User: The target is a DUF1366 domain-containing protein: MTTDLSIYEFAGIFPTTAPDKSITACNVRLRTSDGWEFPIVLPAEFYDKTQAEIITECDKIIYQRLFPNRAEDEKFKELTEQIELSKAQQAKTELMLKAMSETLNEIIATTLPAEAPSDETTTTV
The starting design is a 78-residue minibinder: SAARRRLIDIIEELQADIQKFRRMIARNEERILEASDDEELEERLRIDKEQNLRGKESLEELLKKAEALYDRLERDDD

Backbone model:
């Protein structure tokens, strides 16, 4: 057994084929020790993979079906954290832009009077 | 001079924050590629990316002004 106590066995894999004989999906059958059978459908690319790789993907799918809110909650949490970081940086940036713009204007007003043009204070023209 | 020192501090802080936005935008783009089959997640990421781009552009505009002012002060203090 891998890292977990597996409660099922690999019972078979069967392709779904199109009329041109191309494989479009894999139908994996798993069986528990008490006789329950679980059909898992995998993408066609898994038909050529090892049994270990097929079982690993089935374990992932079974986990998602048994704990669907947990997997979605983890993805939503990551997105929410990224957006909250973006909002914090944007708020900091707005405050920083105002403060720095005022500082630049103060420096201009106090350090460059000899070359300051006077005409742009007002207007739209 | 005190004015040039303040400008150097401002320029360095602007450059640092521009790099933060660049990293956030790159992260947005990476996650958009990962979410190509989830239209709602993709839309949220694109909105966040657009807001980050606007923030970066505002910082870049102010950086240009600060650098121009620094160059003027450097000429006047020679």
How does it sit?

Advisor: Its two helices lie along a helical stretch of the target. At one end, binder L41 and L45 meet target L79. In the middle, binder D48 and N52 hydrogen-bond to target S86, while binder F21 and L59 flank target T93. Farther along, mostly hydrophobic side chains cover target L97, M100, L104 and I107. All structures and binding effects here are computed, not measured, and may be mistaken.

User: What does M24T do to this baseline?

Advisor: Predicted affinity decreases. Binder M24 rests against target Q89, which a short, branched threonine may struggle to reach. That is an inference, since the variant has no reliable modelled placement. The baseline stays.

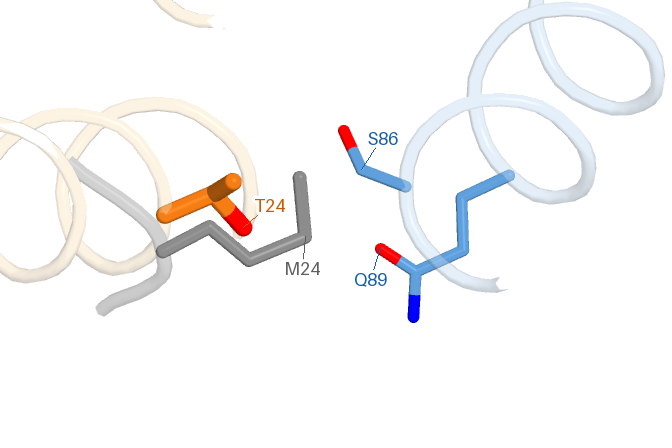
M24T near target S86 and Q89, with the old side chain gray, the new one orange and target residues blue. Here and below, any dashes link polar atoms that lie close in one sampled model; the text counts only contacts that most of the models share.

User: What about N28R, L41F, L45E and S58H together?

Advisor: The predicted effect is strongly negative, so none is kept. Binder N28 and S58 only graze the target, but L41 and L45 both cover target L79. A charged glutamate beside that leucine could be costly, though without a dependable model of the complex the mutations cannot be told apart.

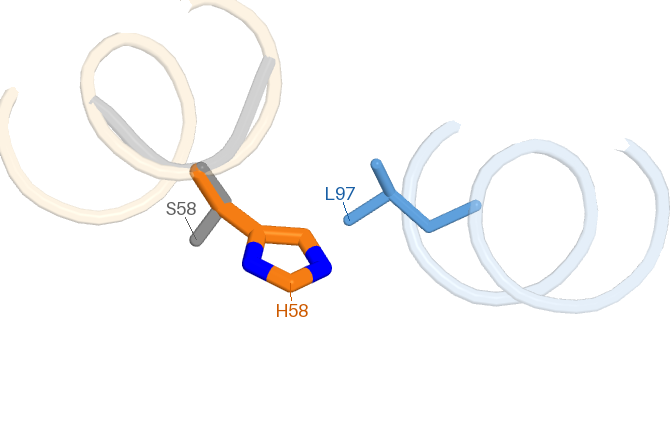
S58H near target L97, with the variant laid onto the earlier design's pose.

User: And I10V, R27Y, Q51K and K65I?

Advisor: Predicted binding is greatly reduced, and the baseline holds. Of these binder residues, only I10 makes substantial contact, with target M100 and T103. Valine might fill that space less well, but the variant's position is too uncertain to assign a cause.

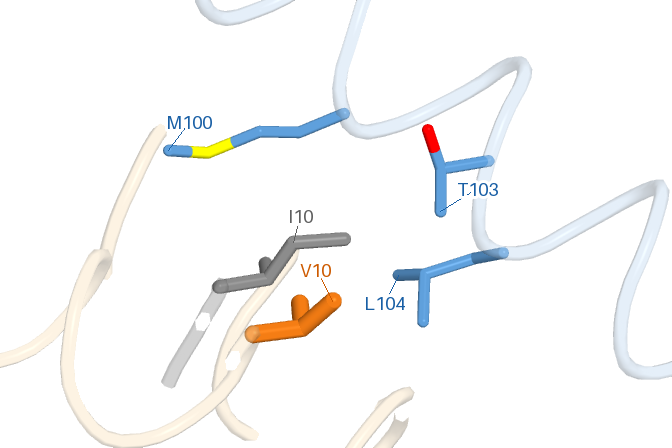
I10V near target M100, T103 and L104.

User: How do D17E, K65R and L73V fare?

Advisor: Predicted affinity increases. Binder E17 keeps the aspartate's contact with target M96 and adds a hydrogen bond to target Q89. Binder R65 lies against target L104 and hydrogen-bonds to S101, where lysine only brushed L104. Binder V73 sits closer against target T111 and L112. Longer polar side chains may help, though no mutation is isolated. All three enter the baseline.

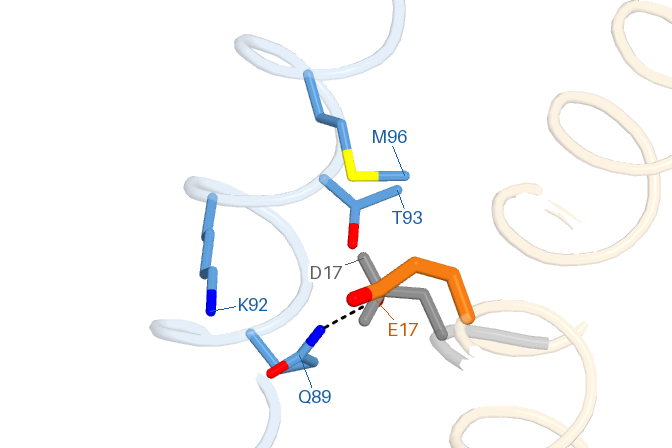
D17E near target Q89, K92, T93 and M96.

User: What happens with A3G, E17D, R27N and R72Q?

Advisor: The set is predicted to be very damaging and is dropped. Binder E17's bond to target Q89 and binder R72's contact with target L112 are at stake, and glycine can loosen a helix. No trustworthy bound structure emerges to show which matters.

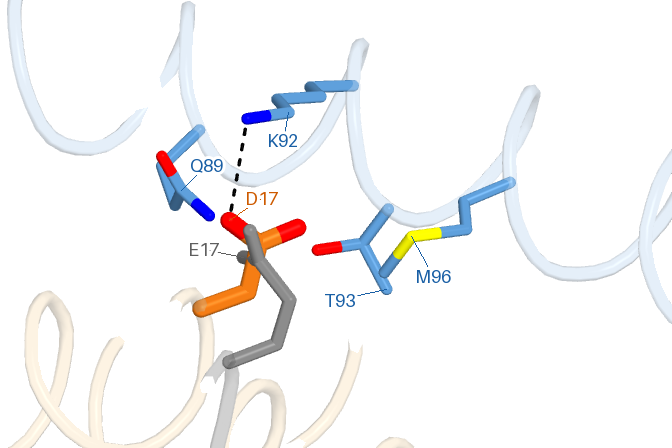
E17D near target Q89, K92, T93 and M96.

User: What does a round with L14K, E17M, Q51K and L69F give?

Advisor: Predicted affinity is far lower, leaving the baseline in place. Binder L14 touches target M100, a poor setting for a charge. Methionine lacks binder E17's hydrogen-bonding carboxylate, and phenylalanine could crowd binder L69's neighbors, target L104, I107 and I108. These remain guesses because the placement is unresolved.

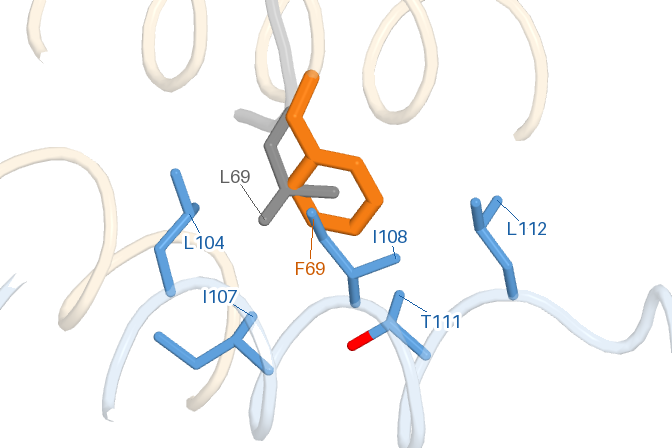
L69F near target L104, I107, I108, T111 and L112.

User: And N52K alone?

Advisor: The predicted effect is sharply negative. Binder K52 still hydrogen-bonds to target S86 and Q90, as asparagine does, so local contacts don't explain it. Binder E17 and F21 both lose target Q89, suggesting that the longer side chain shifts the fit. N52 stays.

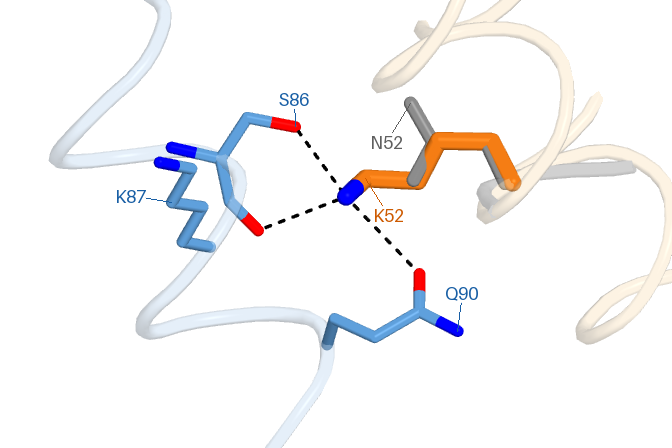
N52K near target S86, K87 and Q90, with the old binder laid onto the new pose.

User: How about L62V, R72K, V73K and D76H?

Advisor: Predicted binding is reduced. Binder L62 spans target L97, M100, S101 and L104, whereas valine reaches only L97. The new residues at binder positions 72, 73 and 76 make little or no lasting contact near target T111 and L112. Thinner hydrophobic coverage is a plausible cause, and the baseline is retained.

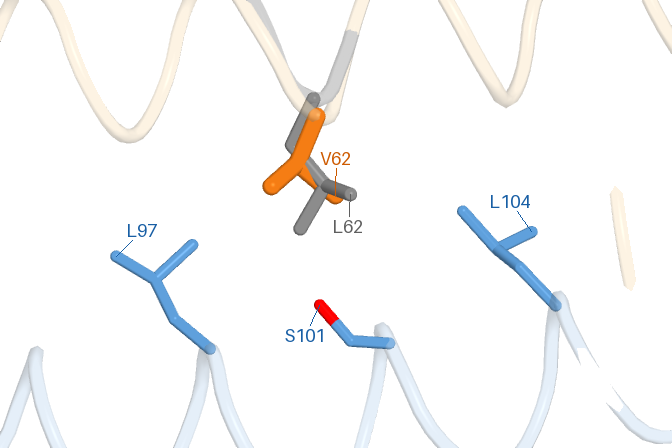
L62V near target L97, S101 and L104, with the old binder laid onto the new pose.

User: What does F21Y do?

Advisor: It is predicted to be advantageous. The binder's ring stays against target Q89 and T93, gives up Q90, and gains a hydrogen bond to T93. Binder E17 also forms a salt bridge with target K92. Tyrosine seems to suit this polar patch by offering both a ring and a hydroxyl. Y21 joins the baseline.

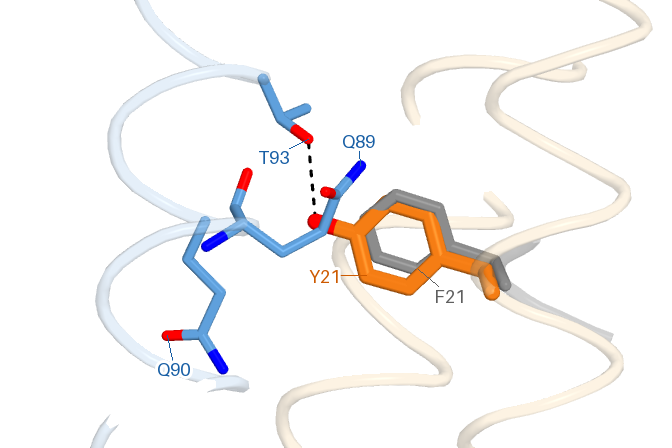
F21Y near target Q89, Q90 and T93.

User: And L59A?

Advisor: Predicted affinity decreases steeply. Binder L59 bridges target T93 and L97, but alanine touches only L97. Binder Y21 also loses its packing against target Q89, and binder E17 its salt bridge. Removing the leucine probably leaves a gap that unsettles the central interface, so L59 is kept.

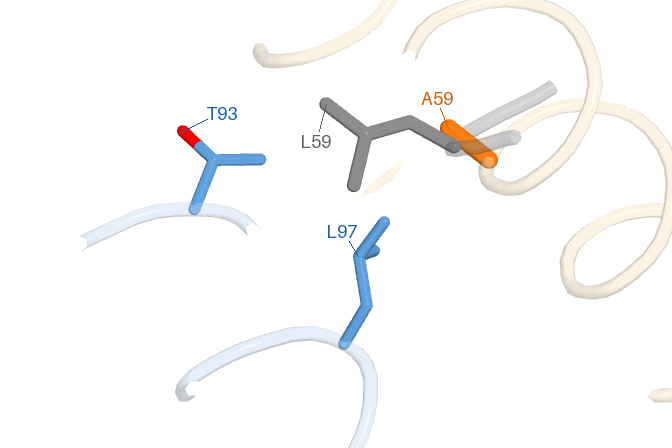
L59A near target T93 and L97.

User: What if L59A comes with R6I and K20L?

Advisor: Predicted affinity is much lower than the baseline's. Binder I6 trades a salt bridge with target E106 for contact with I107. Binder L20 meets target Q89 and removes a positive charge near K92. Binder A59 again misses target T93, and since L59A alone has a large effect, the other two cannot be judged. None carries forward.

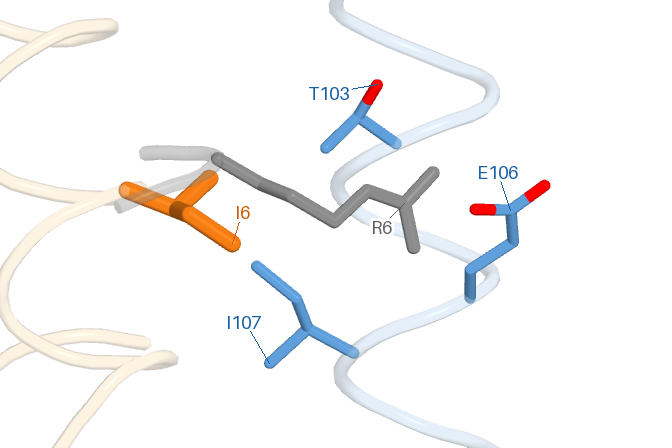
R6I near target T103, E106 and I107.

User: What comes of L14V, N52T and L69Y?

Advisor: The predicted effect is negative. Binder V14 hardly reaches target M100, and binder I10 loses it too. Binder T52 hydrogen-bonds to target Q90 instead of S86, while binder Y69 swaps target I107 for L112. Poorer coverage of M100 may contribute, but the mutations are confounded. The baseline stands.

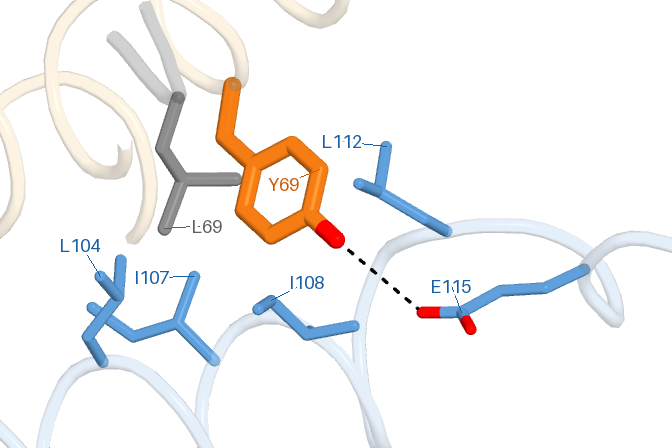
L69Y near target L104, I107, I108, L112 and E115.

User: And M24Y?

Advisor: Predicted binding is reduced. In this baseline, binder M24 touches target S86 and Q89. Tyrosine keeps only Q89, and binder N52 loses its bond to target S86. Taken with M24T, this suggests that a long, flexible side chain fits better than a short branch or a ring. M24 remains.

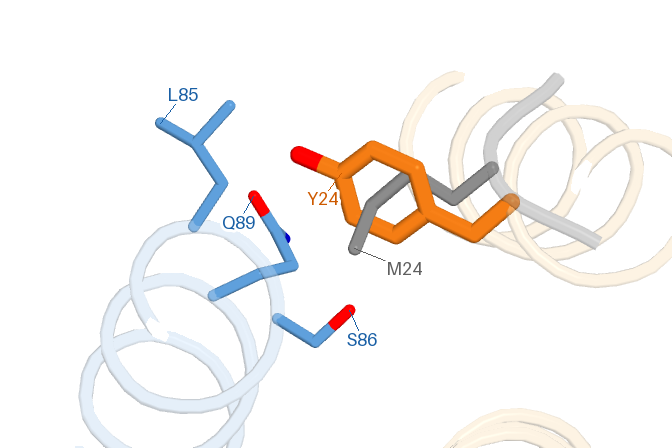
M24Y near target L85, S86 and Q89.

User: What about A3N, E17L, Y21S and N28Y?

Advisor: Together they are predicted to be severely damaging and are discarded. Leucine cannot make binder E17's polar bonds to target Q89 and K92, and serine removes binder Y21's ring from target T93. Binder A3 contacts target T111, while binder N28 is peripheral. Central losses are a likely cause, but no convincing complex is available to check.

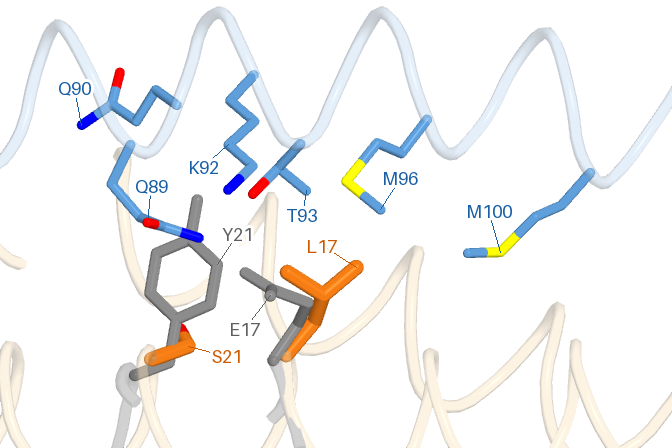
E17L and Y21S near target Q89, Q90, K92, T93, M96 and M100.

User: How do R31N, Q51E, G55I and L69I fare?

Advisor: Predicted binding is improved. Binder I55 rests on target Q90 and T93, where glycine offered almost nothing. Binder N31 keeps a hydrogen bond to target Q82 and adds contact with L79, losing the bond to E78's backbone. Binder E51 meets target Q90, despite the like charge of nearby E94, and binder I69 retains target L104 and I108 but not I107. Filling the space at position 55 is an appealing explanation, though it is not isolated. All four join the baseline.

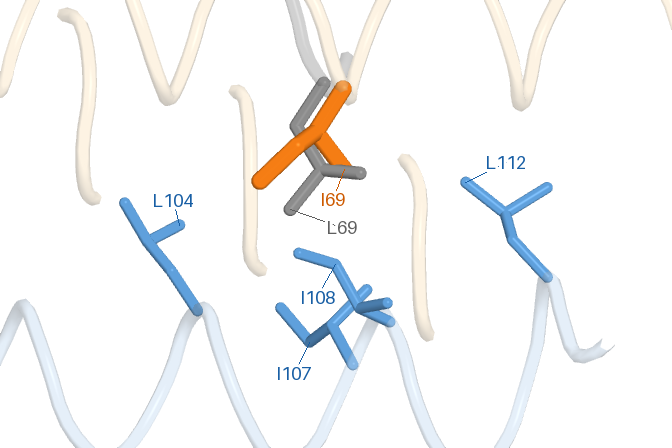
L69I near target L104, I107, I108 and L112.

User: And E17D, D37L and V73I?

Advisor: Predicted binding is essentially unchanged. Binder D17 keeps target M96 but loses the hydrogen bonds to Q89 and T93. Binder L37 gives up both a salt bridge with target K75 and a possible repulsion from E72. Binder I73 touches target T111 instead of L112, and binder R44 gains a salt bridge with target E84. These changes may cancel, and the baseline is kept.

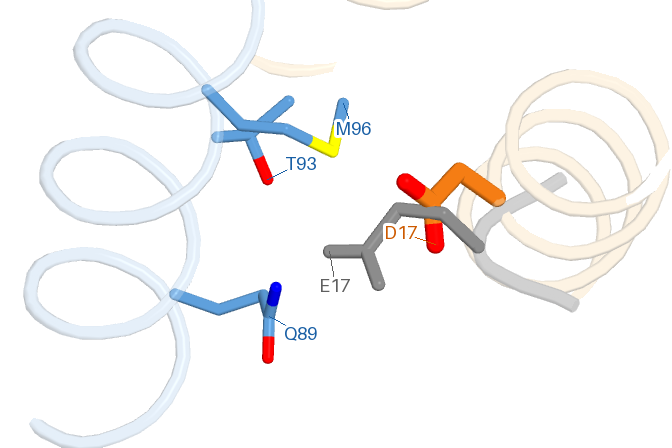
E17D near target Q89, T93 and M96.

User: What does L45I do?

Advisor: It is predicted to be tolerated, with about the same affinity. Either binder side chain lies against target I83, so similar size and hydrophobicity appear sufficient. L45 stays.

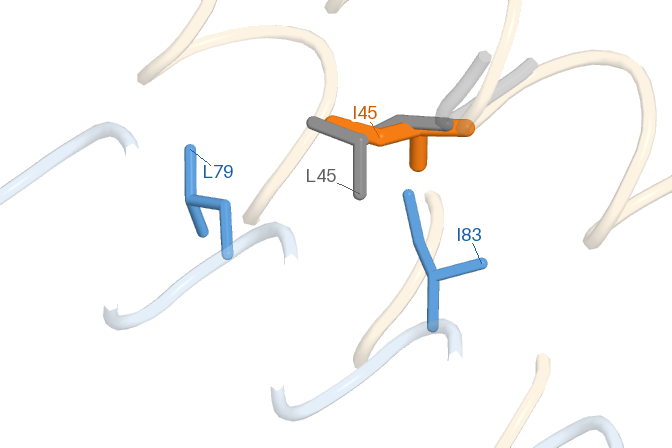
L45I near target L79 and I83.

User: Which design is best overall?

Advisor: The one carrying D17E, F21Y, R31N, Q51E, G55I, K65R, L69I and L73V. Its predicted affinity is far higher than the start's, and its interface is modelled with confidence.
Its sequence is: SAARRRLIDIIEELQAEIQKYRRMIARNEENILEASDDEELEERLRIDKEENLRIKESLEELLKRAEAIYDRVERDDD

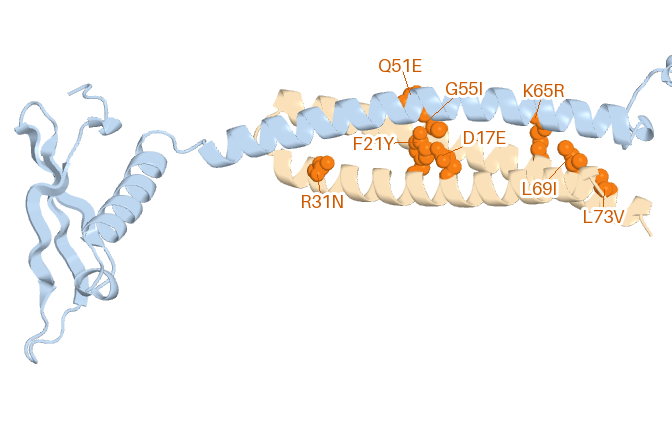
The final complex, with the target pale blue, the binder pale orange and side chains that differ from the start as orange spheres.

User: What does this target want from a binder?

Advisor: The predictions favor hydrophobic coverage along the target helix, with well-fitted polar groups at its center. Single mutations give the clearest evidence for the binder: tyrosine at 21 and leucine at 59 around target T93, methionine at 24 by target Q89, and asparagine at 52 by target S86 and Q90. Leucine or isoleucine serves at 45, against target I83.

Grouped mutations more tentatively support binder I10, L14 and L62 around target M100, I55 over target Q90 and T93, and R65 and I69 by target L104. Binder E17 offers hydrogen bonds, though aspartate is tolerated in one combination.

The predictions argue against shrinking binder L59, putting lysine at 52, or replacing M24 with threonine or tyrosine. Charges on hydrophobic contacts also look risky, although they appear only alongside other mutations.